# A nanobody against the globin domain of Yersinia pestis flavohemoprotein

The nanobody covered a mostly helical surface on the globin domain of Yersinia pestis flavohemoprotein. One stretch ran from small and nonpolar side chains into a cluster of charges, and a second formed a helix end leading into a loop.

Target: MLDTQTIAIVKSTIPLLAATGPKLTAHFYERMFKHHPELKNIFNMSNQSSGDQREALFNAICAYATNIENLAALLPTVERIAQKHTSLNIQPEHYPIVGEHLIATLDELFSPGQAVLDAWAKAYGVLADVFIQRES

Starting nanobody: QVQLVESGGGLVRTGGSLRLSCAASGSISSDDFMKWYRQAPGLQREWIATILDKDHAVYASSVEGRFTGSRENEETVYLYLNNLEPEDTAVYYCEVRLFDTGVTYWGQGTQVTVSS

Predicted structure:
Amino acid sequence: MLDTQTIAIVKSTIPLLAATGPKLTAHFYERMFKHHPELKNIFNMSNQSSGDQREALFNAICAYATNIENLAALLPTVERIAQKHTSLNIQPEHYPIVGEHLIATLDELFSPGQAVLDAWAKAYGVLADVFIQRES
Amino acid sequence: QVQLVESGGGLVRTGGSLRLSCAASGSISSDDFMKWYRQAPGLQREWIATILDKDHAVYASSVEGRFTGSRENEETVYLYLNNLEPEDTAVYYCEVRLFDTGVTYWGQGTQVTVSS
């Protein structure tokens, strides 16, 4: 479970996330696919337009940050995403790659300092573990 | 190589305004986000703005609502400083981290001094 300080730090970034909008997830996908071109077939196979995919991921990130204290409110969304990942054959080793590029995106856009990056890394790790567990 | 040159700093009274410029020379593109930082005497360098697009920027809470960033083209960004207070006294830097290489470049800085 996430400690109180980590929760507070993640929630403090919510206004910045809101001001950035889907540009955040656009940068994330561009970065990830530059470093891992092999993932394009996996993540693009869900194939709503690239704009729809970026907006959906952005909304999910914001919803997670907003509800980080009450993950029960997110269970229906988590279950829906886990079913999609299973249909796309997402593997446990993909989660560290996604995490790396999410954290790097935050750093490149905001330079928020190591405490903020560490808080988001912890938060992402908890979420990734939930998905890996549900998808096995 | 990229070189960044800031300009537009100076001495201004409390409540005044300035426009800072950052000009890049070298190969940069619209995917290379240019940022503004400042460093007040005795303090750590502080991120204050990232210019995402021509008229889209995000700001640190300390300057949000008072500072406005914009990008004229790939090589030039501005930072409009309004309603300046003595606490805004600092050297202002621009920075770019190239998307393709991950290499970071900094300008030399421009001094802003806000007098009572």

Numbering is sequential along each chain and follows no antibody scheme. Nothing was measured: the structures were modelled, and every effect on binding is a computational judgement of the predicted interface.

## D31→G + F33→P + L52→V

The first candidate altered CDR1 and CDR2. Binder D31 sat near the like charge of target E30, F33 packed against target K23, H27 and L109, and L52 rested on target T20. The candidate ranked far lower than the start and had no reliable pose. Proline may have cost both aromatic packing and loop shape, but the swaps could not be separated.

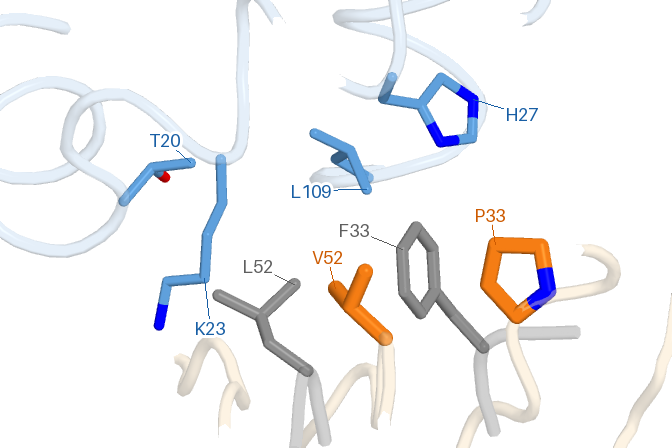
F33→P and L52→V near target T20, K23, H27 and L109, with old side chains gray, new ones orange and target residues blue. Only one of the repeated predictions is pictured each time, with dashes for its possible hydrogen bonds; some don't hold up in repeat predictions, and the text doesn't count them.

## V58→I

Binder V58, in CDR2, nestled against target A19, T20 and F110. With isoleucine, the modelled interface deteriorated sharply, and the nanobody could not be placed with confidence. Since the swap adds only one carbon, the site probably has little spare room.

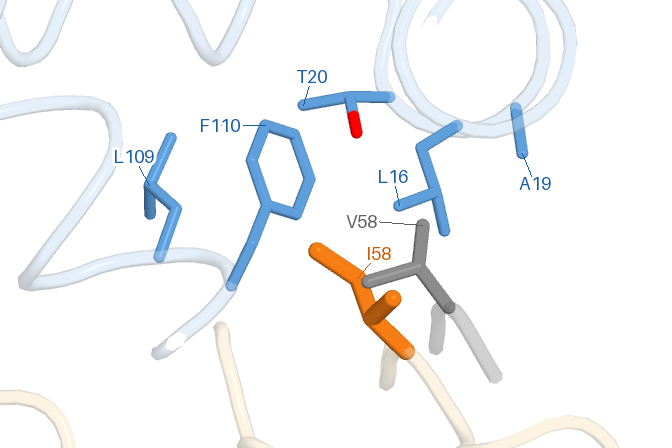
V58→I beside target L16, A19, T20, L109 and F110.

## F99→S

In CDR3, binder F99 lay across target H27, E30, R31 and K34, its backbone hydrogen-bonded to K34. Serine was predicted to be strongly deleterious. No dependable pose emerged, plausibly because so short a side chain leaves that helix face uncovered.

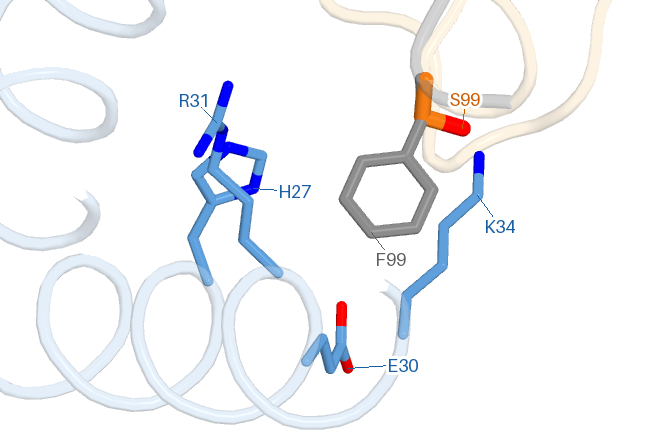
F99→S, overlaid on the earlier pose, with target H27, E30, R31 and K34.

## F33→W + Y59→M + D100→E

Binder F33 leaned on target K23, H27 and L109, Y59 grazed target L16, and the backbone of D100 hydrogen-bonded to target K34. This candidate ranked much lower, its placement uncertain. Tryptophan may have been too bulky, though either accompanying swap could have been responsible.

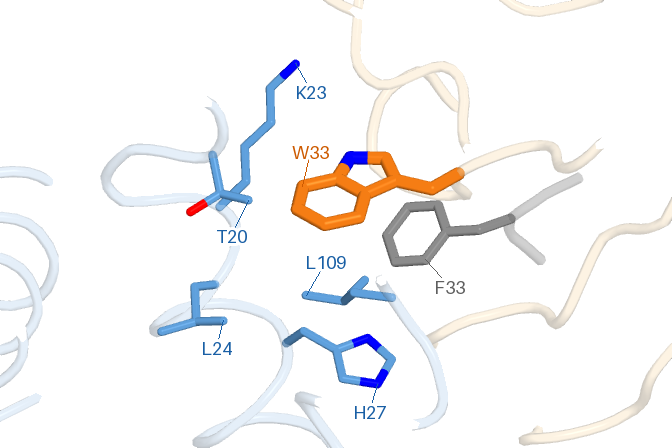
F33→W among target T20, K23, L24, H27 and L109.

## K35→R

Binder K35 hydrogen-bonded to the backbone of target E108 and to target S111. Arginine kept the charge, yet was predicted to be highly deleterious and gave no convincing pose. Its broad, flat guanidinium group may not fit where lysine's compact amine met the end of the helix.

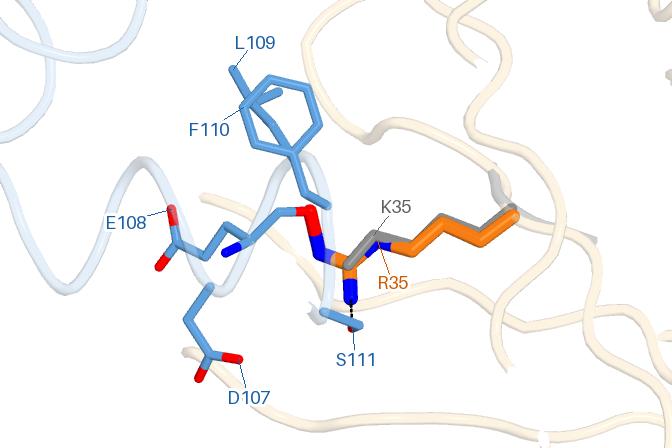
K35→R facing target D107, E108, L109, F110 and S111.

## D100→K

Binder D100 contacted target K34 through a backbone hydrogen bond. The charge reversal ranked far lower and left the binding mode unresolved. A backbone contact alone does not explain that, but a new positive charge close to target K34 could be repulsive.

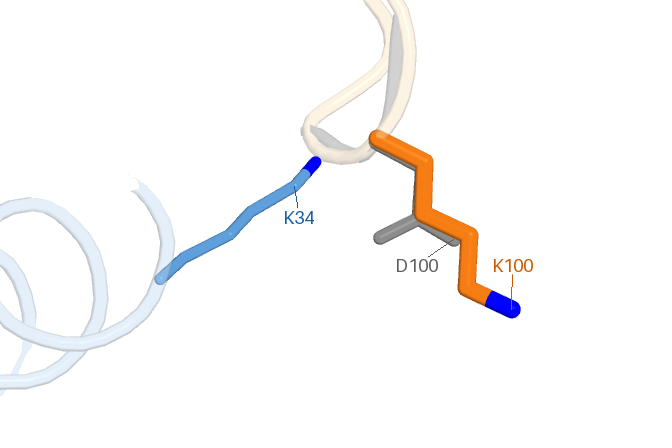
D100→K, overlaid on the earlier pose, next to target K34.

## D31→N

Binder D31 held its carboxylate near that of target E30. With asparagine the modelled interface improved, and this candidate became the current lead. N31 only brushed E30, while binder L52 gained packing on target K23. Removing a repulsion while keeping the side chain's shape was the likely benefit.

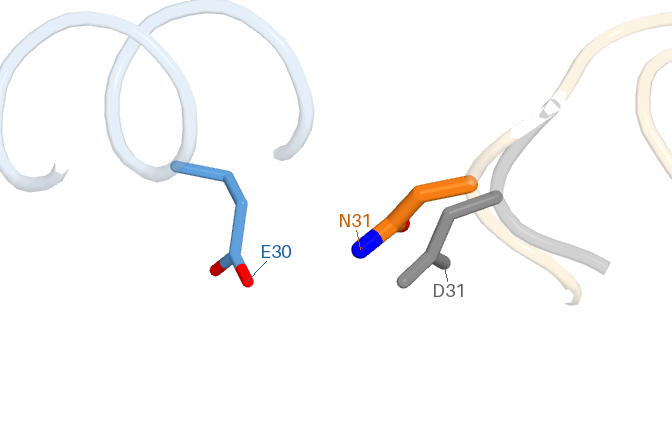
D31→N near target E30.

## H56→T + V58→I + F99→D

Binder H56 hydrogen-bonded to the backbone of target A19 and packed on T20. V58 met target A19, T20 and F110, and F99 covered target H27, E30, R31 and K34. The combination ranked far below the current lead, without a credible pose. V58→I had been damaging alone, and aspartate near target E30 may have added repulsion.

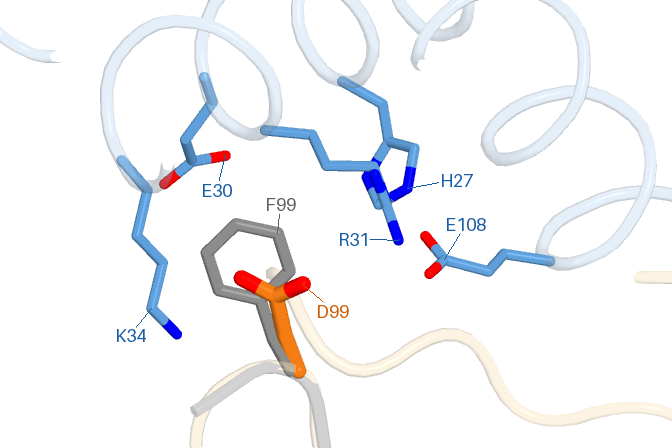
F99→D with target H27, E30, R31, K34 and E108.

## R97→H

In the current lead, binder R97 of CDR3 formed a salt bridge with target E108 but also approached the positive target R31. Histidine was predicted to be neutral, so the swap was not kept. H97 packed on E108, and binder K35 gained a hydrogen bond to the backbone of target D107. Relief from repulsion may have offset the lost salt bridge.

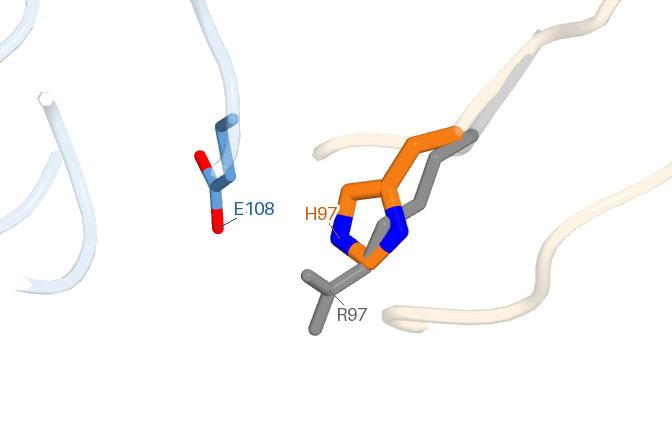
R97→H against target E108.

## L52→F + R97→H + F99→K

Binder L52 packed on target T20 and K23, R97 paired with target E108 near R31, and F99 spanned target H27, E30, R31 and K34. This candidate ranked higher and became the current lead, carrying all three swaps forward with N31.

F52 kept the leucine's contacts and also reached target L109, while H97 packed on E108. K99 retained the packing on H27 and the backbone bond to K34, and added a salt bridge with E30. Nearby, binder H56 gained packing on target K23, whereas binder F33 lost it and binder T50 stopped packing on L109. The larger ring at 52 and the complementary charge at 99 were both plausible contributors, but neither was tested alone.

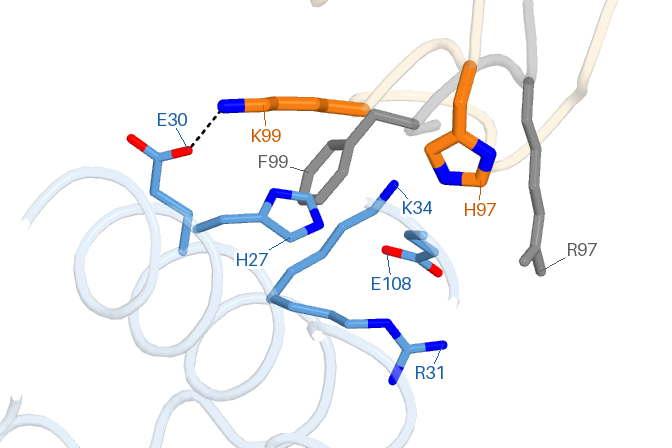
F99→K and R97→H with target H27, E30, R31, K34 and E108.

## H56→T

Binder H56 now hydrogen-bonded to the backbone of target A19 and T20 and packed on T20 and K23. Threonine ranked lower. It kept only the packing on K23, presumably being too short to reach the backbone as the imidazole had.

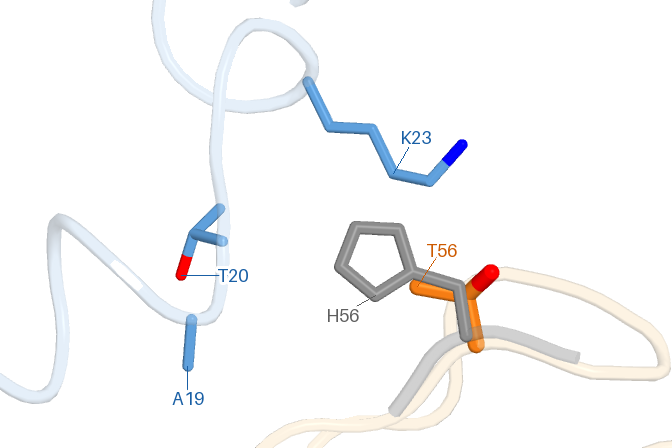
H56→T beside target A19, T20 and K23.

## K35→Y + F52→V + Y59→K

Binder K35 bonded to target S111 and the E108 backbone, F52 covered target T20, K23 and L109, and Y59 lightly touched target L16. The modelled interface deteriorated severely, leaving no trustworthy arrangement. Losing the lysine's amine or the phenyl ring could each have mattered, and the part played by Y59→K was unknown.

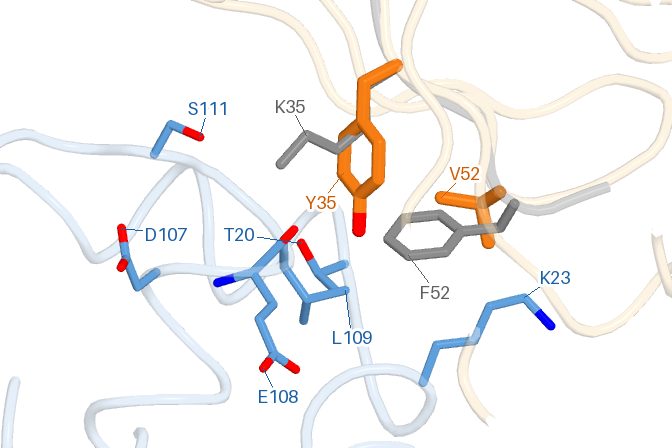
K35→Y and F52→V, overlaid on the earlier pose, with target T20, K23, D107, E108, L109 and S111.

## V58→Q

In the current lead, binder V58 sat among target L16, A19, T20 and F110. Glutamine was predicted to be very deleterious, and the complex could not be modelled confidently. Together with the isoleucine result, this suggested a snug, largely nonpolar site that resists longer side chains.

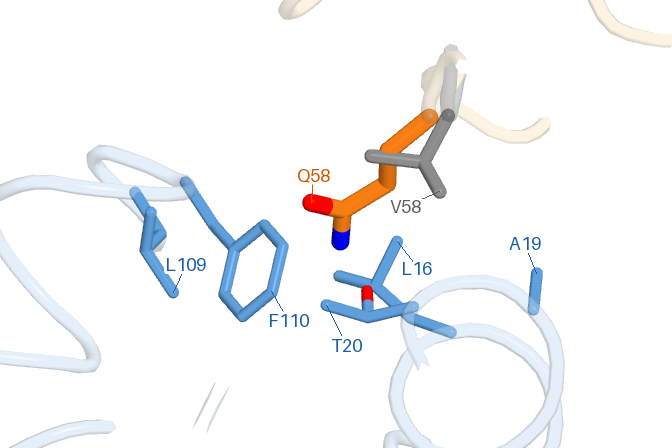
V58→Q, overlaid on the earlier pose, among target L16, A19, T20, L109 and F110.

## G102→E

Binder G102, in CDR3, made only glancing contact with target K34. Glutamate was predicted to be beneficial and was carried into the current lead. E102 formed salt bridges with target R31 and K34, packed against K34 and target H35, and hydrogen-bonded to that histidine. It appeared to supply both reach and opposite charge to a basic patch that glycine had left unused.

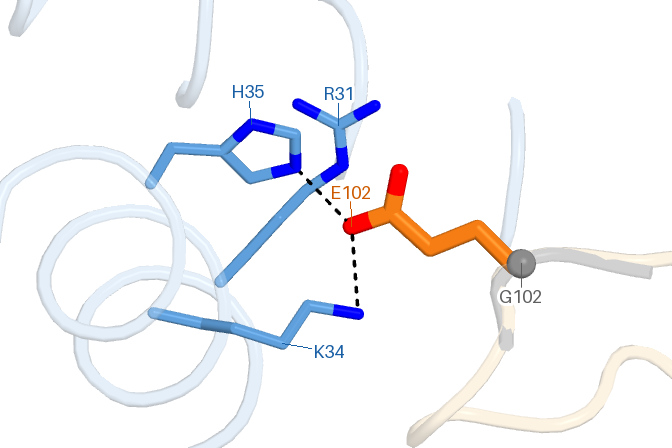
G102→E facing target R31, K34 and H35.

## E102→R

Binder E102 engaged target R31, K34 and H35. With arginine there, the candidate ranked far lower. R102 packed on R31 and paired with target E108 instead, while binder H97 lost a hydrogen bond to E108 and binder K99 lost its packing on target H27. The new salt bridge evidently did not compensate, supporting the idea that this patch prefers negative charge.

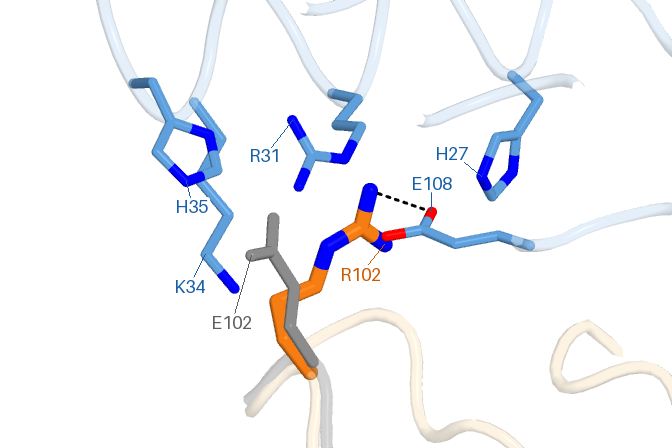
E102→R with target H27, R31, K34, H35 and E108.

## F33→R

Binder F33 packed on target H27 and L109. The modelled interface deteriorated greatly with arginine, and no well-defined pose remained. A charged group probably suited L109 poorly and may have been repelled by nearby target K23.

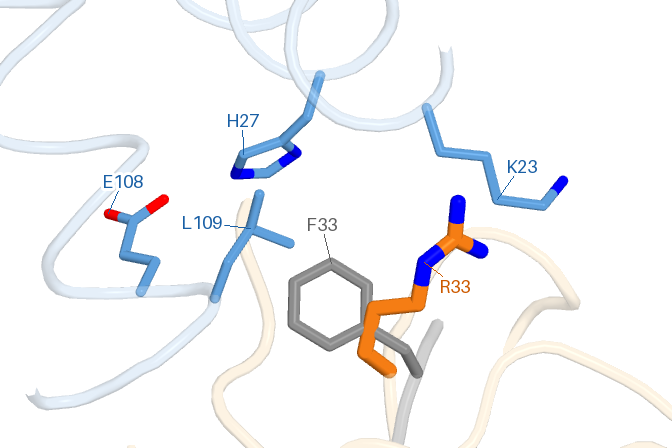
F33→R, overlaid on the earlier pose, near target K23, H27, E108 and L109.

## T50→A

Binder T50, in CDR2, hydrogen-bonded to the backbone of target L109. Alanine ranked much lower. A50 scarcely reached L109, and binder W47 lost its packing on target S111. The hydroxyl probably helped hold this part of the nanobody against the helix end.

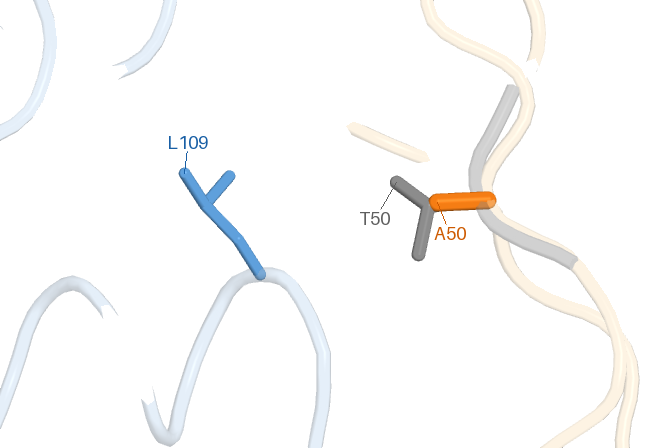
T50→A next to target L109.

## The best design and the target's preferences

The best design carried D31→N + L52→F + R97→H + F99→K + G102→E. It ranked far higher than the start, and its interface was predicted with confidence.

Final nanobody: QVQLVESGGGLVRTGGSLRLSCAASGSISSNDFMKWYRQAPGLQREWIATIFDKDHAVYASSVEGRFTGSRENEETVYLYLNNLEPEDTAVYYCEVHLKDTEVTYWGQGTQVTVSS

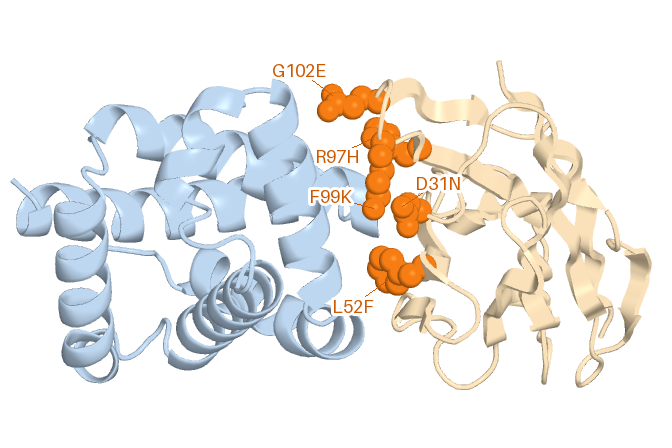
The whole final complex, with the target pale blue, the binder pale orange and side chains that differ from the start as orange spheres.

Against target L16, A19, T20, H27, L109 and F110, the predictions favor closely fitted packing: valine at binder 58, phenylalanine at 33 and, as part of a combined change, phenylalanine at 52. Binder W47 also packed there, though it was never varied. The target's backbone and S111 appear to want precisely placed hydrogen-bonding groups, supplied by binder K35, T50 and H56. Binder Y37, bonded to S111, and D53, paired with target K23, were likewise untested.

The predicted gains came mostly around the charged helix face. There the models favor neutral asparagine at binder 31 near target E30, and glutamate at 102 against target R31, K34 and H35. Position 99 seems to need enough length to reach target H27, with lysine also pairing with E30, while 97 accepts arginine or histidine beside target E108.

The predictions argue against positive charge at binder 33, 100 or 102, an acid at 31, and shortening 50, 56 or 99. They also disfavor seemingly conservative enlargements at 35 and 58, where the fit appears to be tight already.